# Fitting a nanobody to the helices of a DUF721 protein

How can a binder cover a hydrophobic surface without stranding the charges around it? The target here, a DUF721 domain-containing protein from the Patescibacteria group, posed that problem at a largely helical site where aliphatic side chains lay among glutamates and arginines.

Target sequence: MMFSMKDLLPDSLRRAHITEQVAIVRALEGANRAIAQALPAGHGGDARAVSLREGTITVACLNSPAMHVISRKEIELVTAALREAPKADIRHVRVRLVQRLGGGDDVIE

Starting nanobody (VHH): QVQLVESGGGLVQAGGSLRLSCAASGFIDIFSIFYWYRQAPGKEREWVAAILQLNGLTRYADSVKGRFTISRDNAKNTVYLQMNSLKPEDTAVYYCNVKLFLPGSATEDYWGQGTQVTVSA

A model of the two together, with the target as the first chain:
Amino acid sequence: MMFSMKDLLPDSLRRAHITEQVAIVRALEGANRAIAQALPAGHGGDARAVSLREGTITVACLNSPAMHVISRKEIELVTAALREAPKADIRHVRVRLVQRLGGGDDVIE
Amino acid sequence: QVQLVESGGGLVQAGGSLRLSCAASGFIDIFSIFYWYRQAPGKEREWVAAILQLNGLTRYADSVKGRFTISRDNAKNTVYLQMNSLKPEDTAVYYCNVKLFLPGSATEDYWGQGTQVTVSA
Repeated sequence: MMFSMKDLLPDSLRRAHITEQVAIVRALEGANRAIAQALPAGHGGDARAVSLREGTITVACLNSPAMHVISRKEIELVTAALREAPKADIRHVRVRLVQRLGGGDDVIE
Repeated sequence: QVQLVESGGGLVQAGGSLRLSCAASGFIDIFSIFYWYRQAPGKEREWVAAILQLNGLTRYADSVKGRFTISRDNAKNTVYLQMNSLKPEDTAVYYCNVKLFLPGSATEDYWGQGTQVTVSA
């Protein structure tokens, strides 16, 4: 019987991996609440935090006005994310222009 | 609920230095962000610097990067702006601002009354 790589990990490493994944999810939820509050009424769907990697939250934006708003809110978004995941490595926000957010499938870059 | 008092402004010759202080009273938690803003006569208020209380993360406007340093003293509940290599275009009223991140994604902003900085040629 073949064991998966997860089955071979010590319990402490497996718990650390799960804890990191939960922290990423929580951080992005915090960033997304801050994004919704930062955008004008009716435009809360024009941007979404989609990933956290190597200290950087990537925010996908549908248009230049949303990119402009989000770019000016870097430390606020970082702070909102850290409030949900205080031990996470979160230091930067990067914005990217995308064609759609509906399925969450496409990021231009 | 939160009161901010700026101090340390004054008149200084170009190339000189000043250190501004912002003393905070009231409830401040580790998720607060302190900002310095400035406003010259007839111009819009502009952001200068920010510091996150949780971990000391700092950010600066391009116009002041390398010349200004924001710092904090948690024991005194005070934030500082060290301004070096001052230029006449740095002349403005400098404002301290704190943003609190409350439960439920609510935020509150508090502002000081400002301190005048004048840099002569």

All structures and outcomes were computed, and no affinity was measured. Numbering runs sequentially along each chain rather than following an antibody scheme. Every swap was made in the binder, and each variant was compared with the parent sequence, meaning the best design up to that point.

## 1. Y35F/L57F/F101P

Carrying Y35F/L57F/F101P, the binder was predicted to bind far more weakly than the parent sequence, and could not be placed reliably. Phenylalanine lacked the hydroxyl with which CDR1 Tyr35 had hydrogen-bonded to target Glu76. Proline replaced CDR3 Phe101, which had lain against target Glu76 and Thr79, while CDR2 Leu57 had been peripheral. Any of the swaps could have contributed.

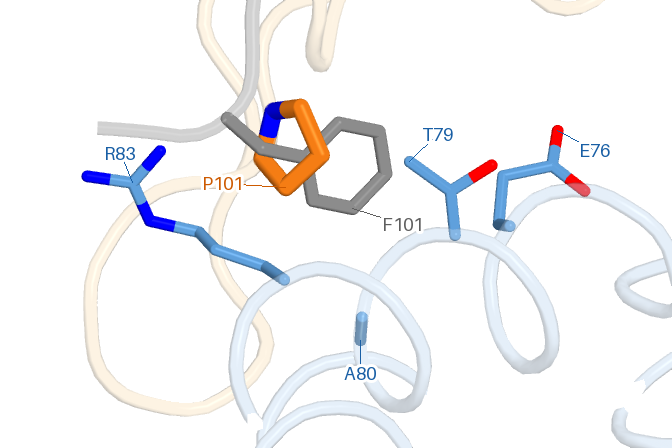
F101P laid onto the earlier pose near target Glu76, Thr79, Ala80 and Arg83, with the old side chain gray, the new one orange and target residues blue. These views use one predicted model apiece and draw its polar contacts as dashes; some don't hold up in repeat predictions, and the text doesn't count them.

## 2. L52I/L57S/P103A

L52I/L57S/P103A likely made a much poorer binder, with no dependable model of the complex. CDR2 Leu52 had rested on target Thr79, whereas Leu57 and CDR3 Pro103 only grazed the target. Altered branching at 52 or a more flexible CDR3 may have mattered.

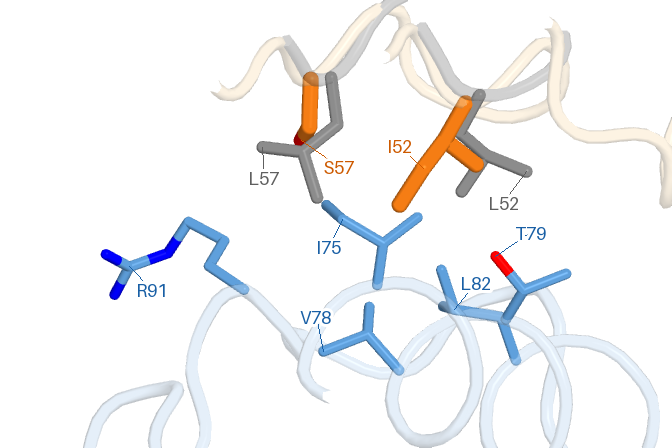
L52I/L57S near target Ile75, Val78, Thr79, Leu82 and Arg91.

## 3. K99R

The binder with K99R was expected to bind far less avidly, and its position became uncertain. CDR3 Lys99 had leaned against target Glu76. Arginine kept the positive charge, so its broader tip may have fitted poorly among these neighbors.

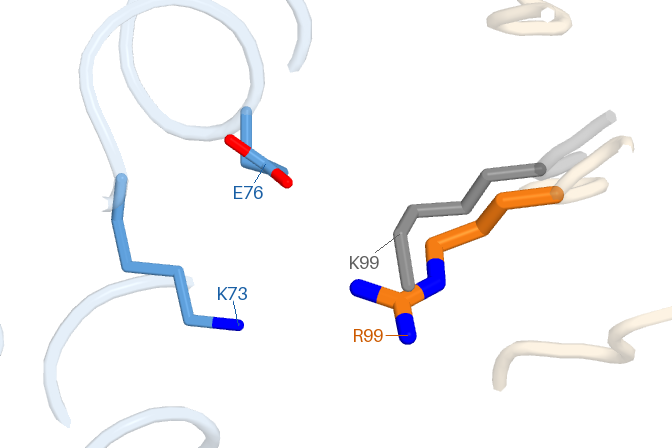
K99R near target Lys73 and Glu76.

## 4. E108V

Engineered into the parent sequence, E108V tightened predicted binding and was carried forward. Neither residue at this CDR3 position made steady target contact. Binder Phe101 settled against target Arg83, giving up its backbone hydrogen bond to that residue and its contact with Glu76. The benefit was presumably indirect, perhaps through loop shape or charge.

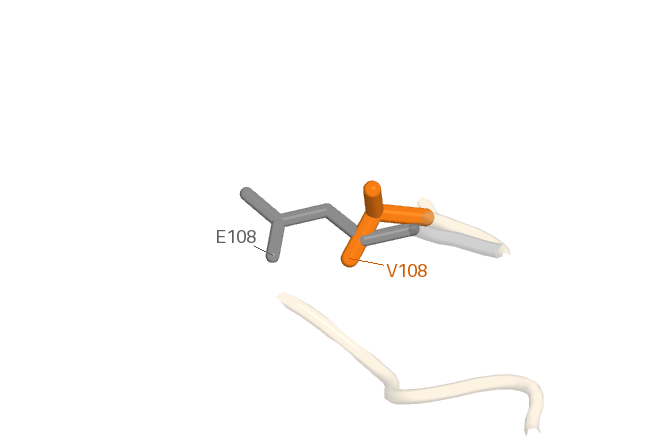
E108V, with no target residue close enough to draw.

## 5. F31V/L52M

With F31V/L52M, modelled binding was severely impaired and no trustworthy complex emerged. CDR1 Phe31 had covered target Arg83, and valine offered much less surface. Methionine also put a more flexible chain where Leu52 had met target Thr79, so the cause remained ambiguous.

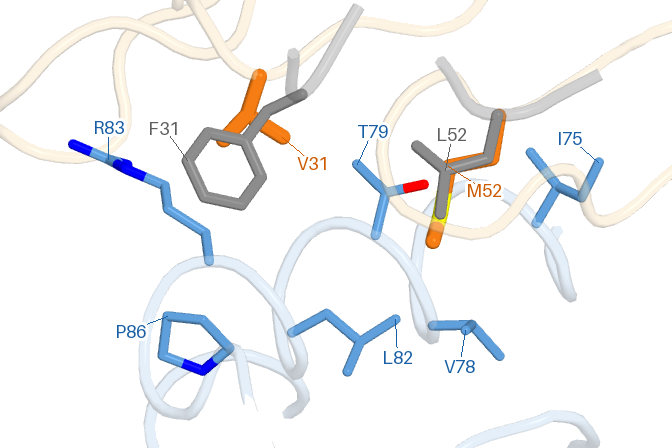
F31V/L52M near target Ile75, Thr79, Leu82 and Arg83.

## 6. K99N/G104W

K99N/G104W likely gave a far poorer binder, again without a reliable placement. Asparagine removed length and positive charge beside target Glu76. CDR3 Gly104 had hydrogen-bonded through its backbone to target Arg83, and bulky tryptophan may have reshaped that turn.

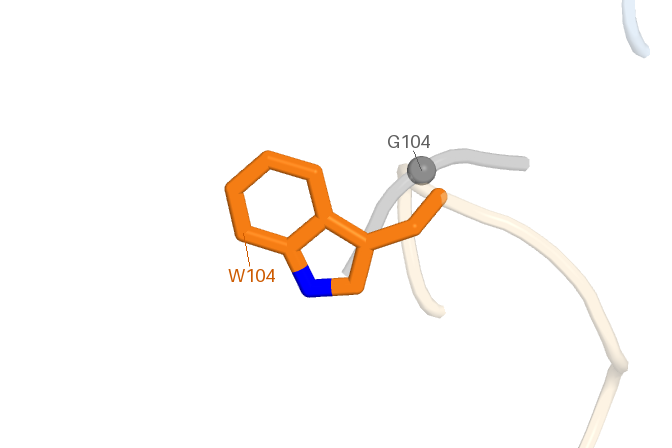
G104W, with no target residue close enough to draw.

## 7. Y35R/R59P

The binder with Y35R/R59P was predicted to bind much less avidly, in no well-defined orientation. CDR2 Arg59 had formed a salt bridge with target Glu74 and hydrogen bonds to His92 and the Arg91 backbone, which proline's side chain could not supply. The variant also gave up Tyr35, a partner of target Glu76.

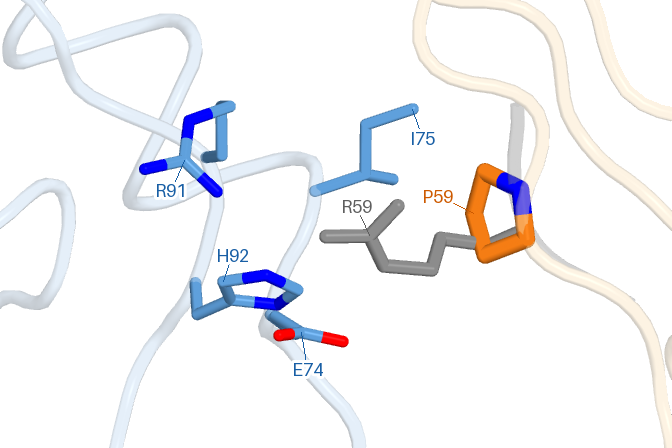
R59P laid onto the earlier pose near target Glu74, Ile75, Arg91 and His92.

## 8. G104D/A106S

Introducing G104D/A106S strengthened predicted binding, and both CDR3 swaps were kept. Position 104 lost its backbone bond to target Arg83, while neighboring Ser105 gained a hydrogen bond to that arginine. Asp104 only brushed target Gln37, as position 106 did before and after. These small changes did not clearly explain the gain.

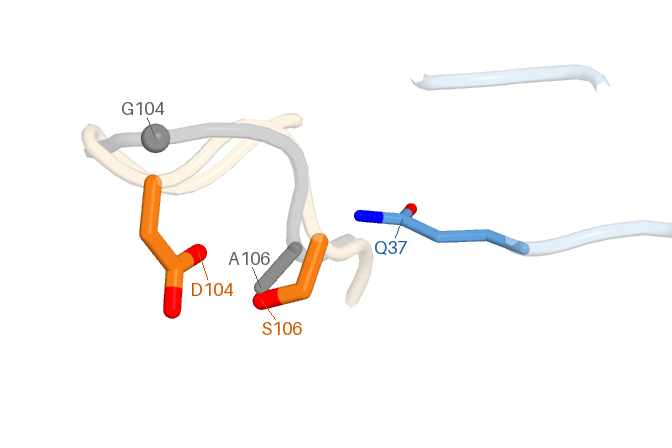
G104D/A106S near target Gln37.

## 9. Y35R/F101P

Carrying Y35R/F101P, the binder was greatly impaired in predicted binding and could not be positioned with confidence. Tyr35 had hydrogen-bonded to target Glu76, and Phe101 had spanned target Thr79, Ala80 and Arg83. Offering Glu76 an opposite charge apparently could not offset the loss of both aromatic rings.

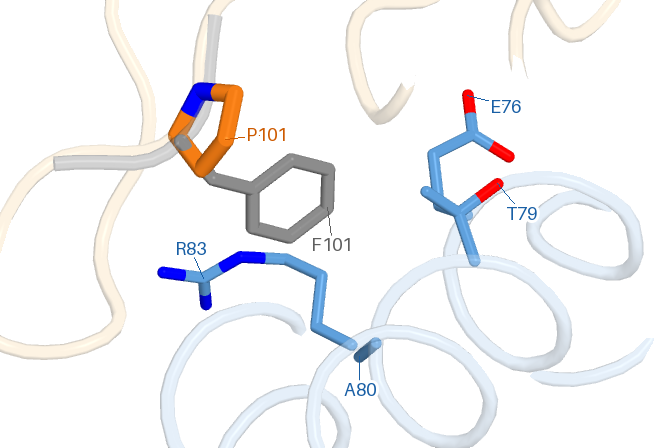
F101P laid onto the earlier pose near target Glu76, Thr79, Ala80 and Arg83.

## 10. R59Y/K99R/F101I

R59Y/K99R/F101I likely made a far better binder, and became the parent sequence. Tyr59 gave up arginine's bonds to target Glu74 and His92, but lay against Glu74 and Ile75 and still bonded to the Arg91 backbone. Arg99 formed a salt bridge with target Glu76, despite the like charge of target Lys73 nearby. Ile101 fitted against target Glu76, Thr79 and Ala80, its backbone bonding to Arg83.

Elsewhere, binder Asp29 paired with target Arg83. Tyr35 and framework Trp47 closed onto target Ile75, while Ala50, Leu52 and Leu102 lost contacts. Since K99R alone had fared badly in an earlier parent, its value seemed to depend on context, perhaps on room left by the smaller Ile101.

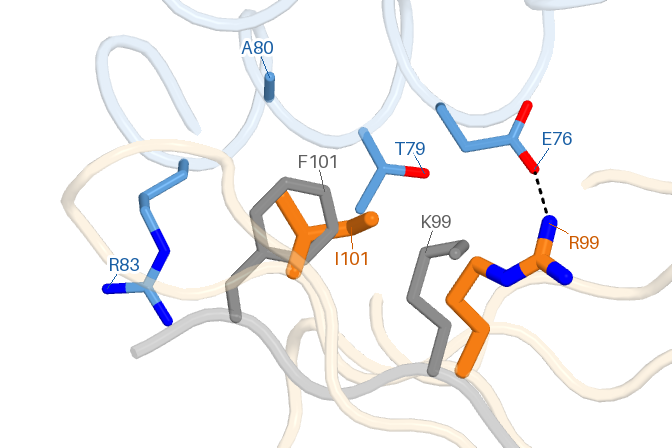
K99R/F101I near target Glu76, Thr79, Ala80 and Arg83.

## 11. Y59R/R99A

The binder with Y59R/R99A was expected to bind far less avidly, and yielded no credible complex. The swaps removed the ring over target Ile75 and the salt bridge to target Glu76. Earlier parents had accommodated Arg59, which cast some suspicion on Ala99 without isolating it.

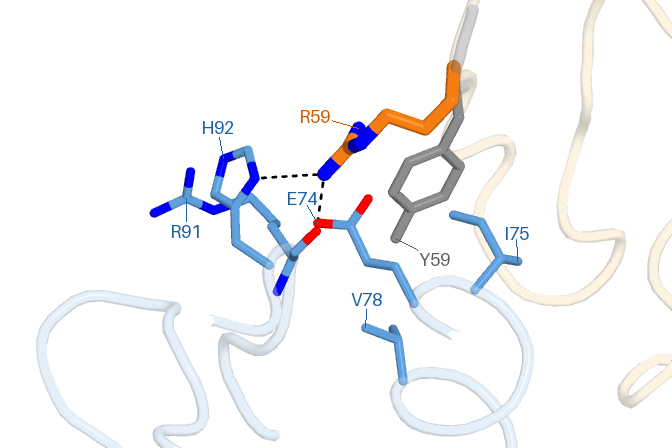
Y59R near target Glu74, Ile75, Val78, Arg91 and His92.

## 12. S105T/S106T

Engineered into CDR3, S105T/S106T left predicted binding about the same and was not kept. Thr105 touched target Arg33 and Ala34 as serine had, shifting its hydrogen bond from the Ala34 backbone to that of Arg33. Thr106 met target Gln37 more fully, but Asp104 lost its backbone bond there, suggesting an even trade.

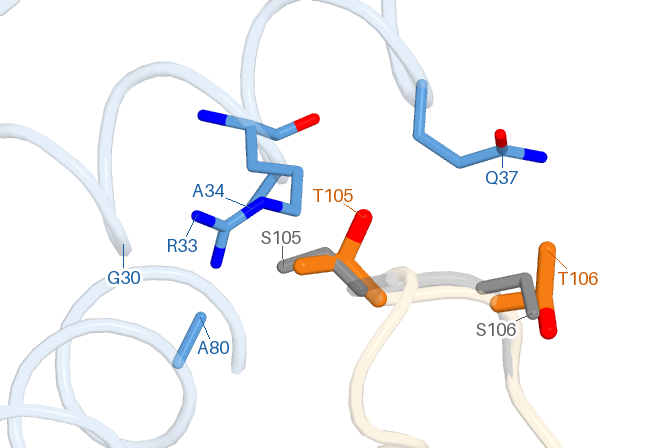
S105T/S106T near target Arg33, Ala34 and Gln37.

## 13. I33L/S105R

Carrying I33L/S105R, the binder was sharply impaired in modelled binding, with its placement unresolved. CDR1 Ile33 had nestled among target Ile75, Glu76 and Thr79, where leucine's different branching might not fit. Arginine at 105 could also have brought bulk and like charge against target Arg33.

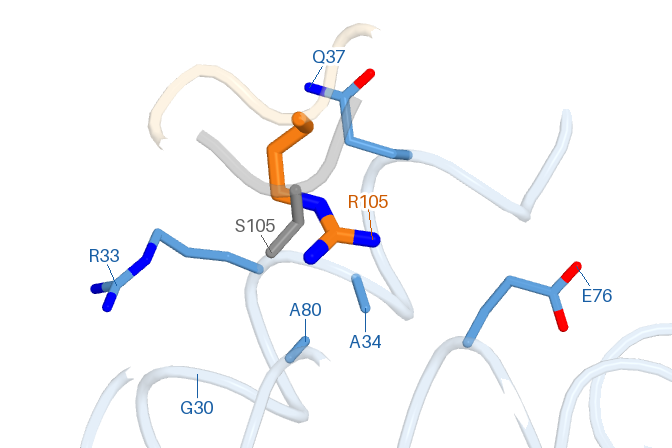
S105R near target Arg33, Ala34 and Gln37.

## 14. I101Y/P103D

I101Y/P103D likely made a poorer binder. Tyr101 touched target Thr79 and Arg83 but lost isoleucine's contacts with Glu76 and Ala80 and its backbone bond to Arg83. Asp103 held no steady contact, whereas proline had rested on target Arg83 and bonded through its backbone to Arg33.

Binder Ser105 gained a bond to target Arg83, but the Asp29 salt bridge disappeared, as did the links from Ile33 and Tyr35 to target Glu76. The disturbance thus seemed to spread into CDR1.

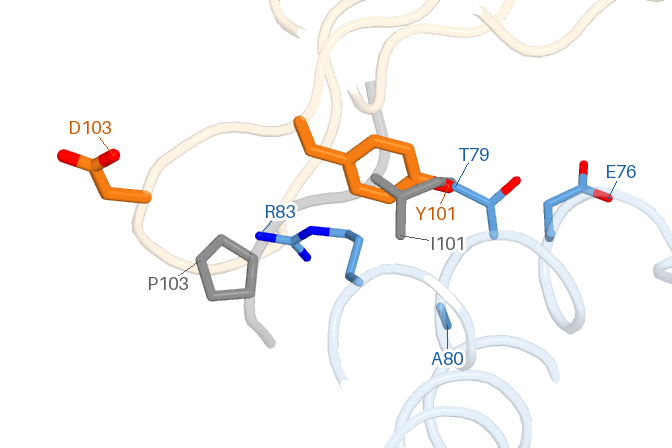
I101Y/P103D near target Glu76, Thr79, Ala80 and Arg83.

## 15. L100E/S105G

The binder with L100E/S105G was predicted to bind more avidly, and both CDR3 swaps were retained. Leu100 had grazed target Arg83, and Glu100 made no steady contact. Gly105 gave up serine's hold on target Arg33 and Ala34, while Ser106 settled against target Gln37. The contacts left the gain unexplained, though a relaxed turn or added negative charge might have helped.

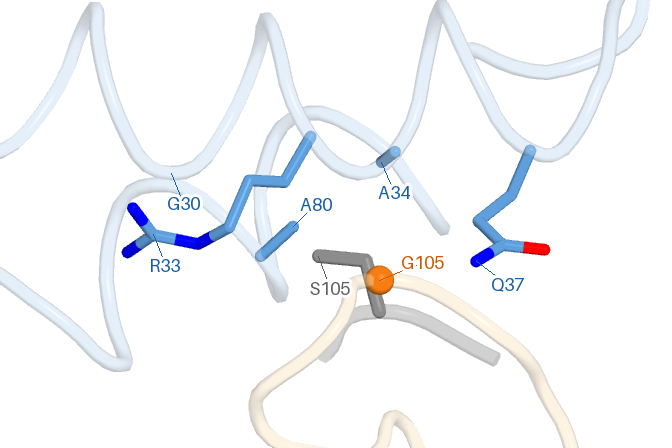
S105G near target Arg33, Ala34 and Gln37.

## 16. L57G

Engineered into the parent sequence, L57G roughly preserved predicted binding and was not adopted. Leu57 had touched target Arg91, while glycine made no steady contact. That edge contact therefore appeared dispensable.

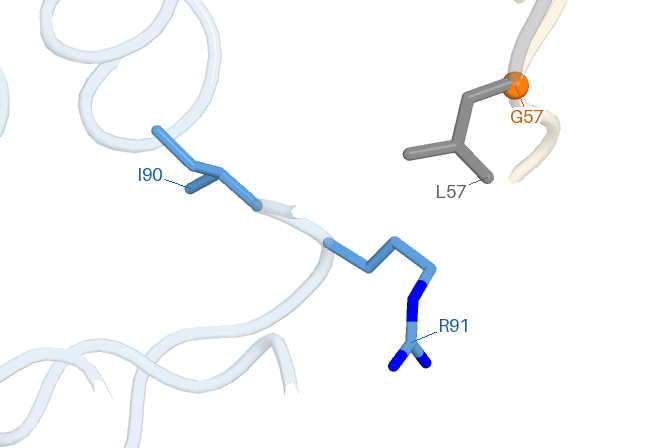
L57G near target Ile90 and Arg91.

## What the predictions favored at this site

The best design was variant 15, which combined R59Y/K99R/L100E/F101I/G104D/S105G/A106S/E108V. It had a confidently modelled interface and far better predicted binding than the starting nanobody.

Final sequence: QVQLVESGGGLVQAGGSLRLSCAASGFIDIFSIFYWYRQAPGKEREWVAAILQLNGLTYYADSVKGRFTISRDNAKNTVYLQMNSLKPEDTAVYYCNVREILPDGSTVDYWGQGTQVTVSA

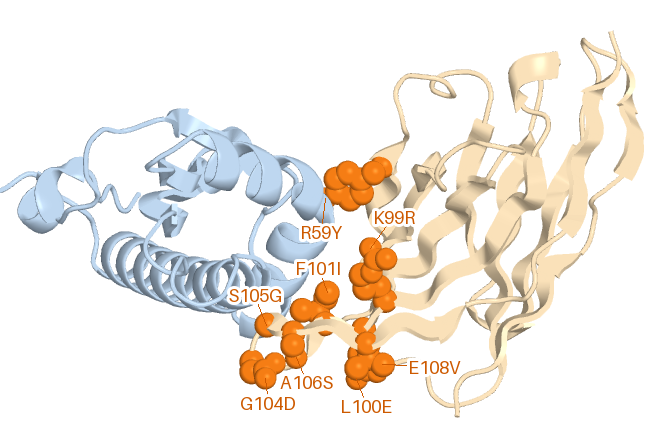
The final complex, with the target pale blue, the binder pale orange and side chains that differ from the start as orange spheres.

The predictions favored close-fitting hydrophobic side chains along the target helix from Glu74 to Arg83. Binder Ile33, Tyr35, Trp47 and Tyr59 surrounded target Ile75, and Ile101 covered Thr79 and Ala80. Binder Phe31 and Leu54 extended that cover to target Leu82 and Pro86.

The target's charges called for well-placed partners: the Tyr35 hydroxyl and Arg99 for Glu76, and Asp29 for Arg83. Arginine at 99 was favored only in combination, alongside Tyr59 and Ile101. Near target Arg33 and Gln37, the models favored keeping Pro103 and using compact residues at 104 to 106, while position 57 could do without its side chain.

Variants that replaced Phe31, Ile33, Tyr35 or Leu52, shortened residue 99, put proline at 59 or 101, or added large side chains at 104 or 105 were all strongly disfavored. Each carried several swaps, so these are changes to avoid provisionally, since none was tested alone.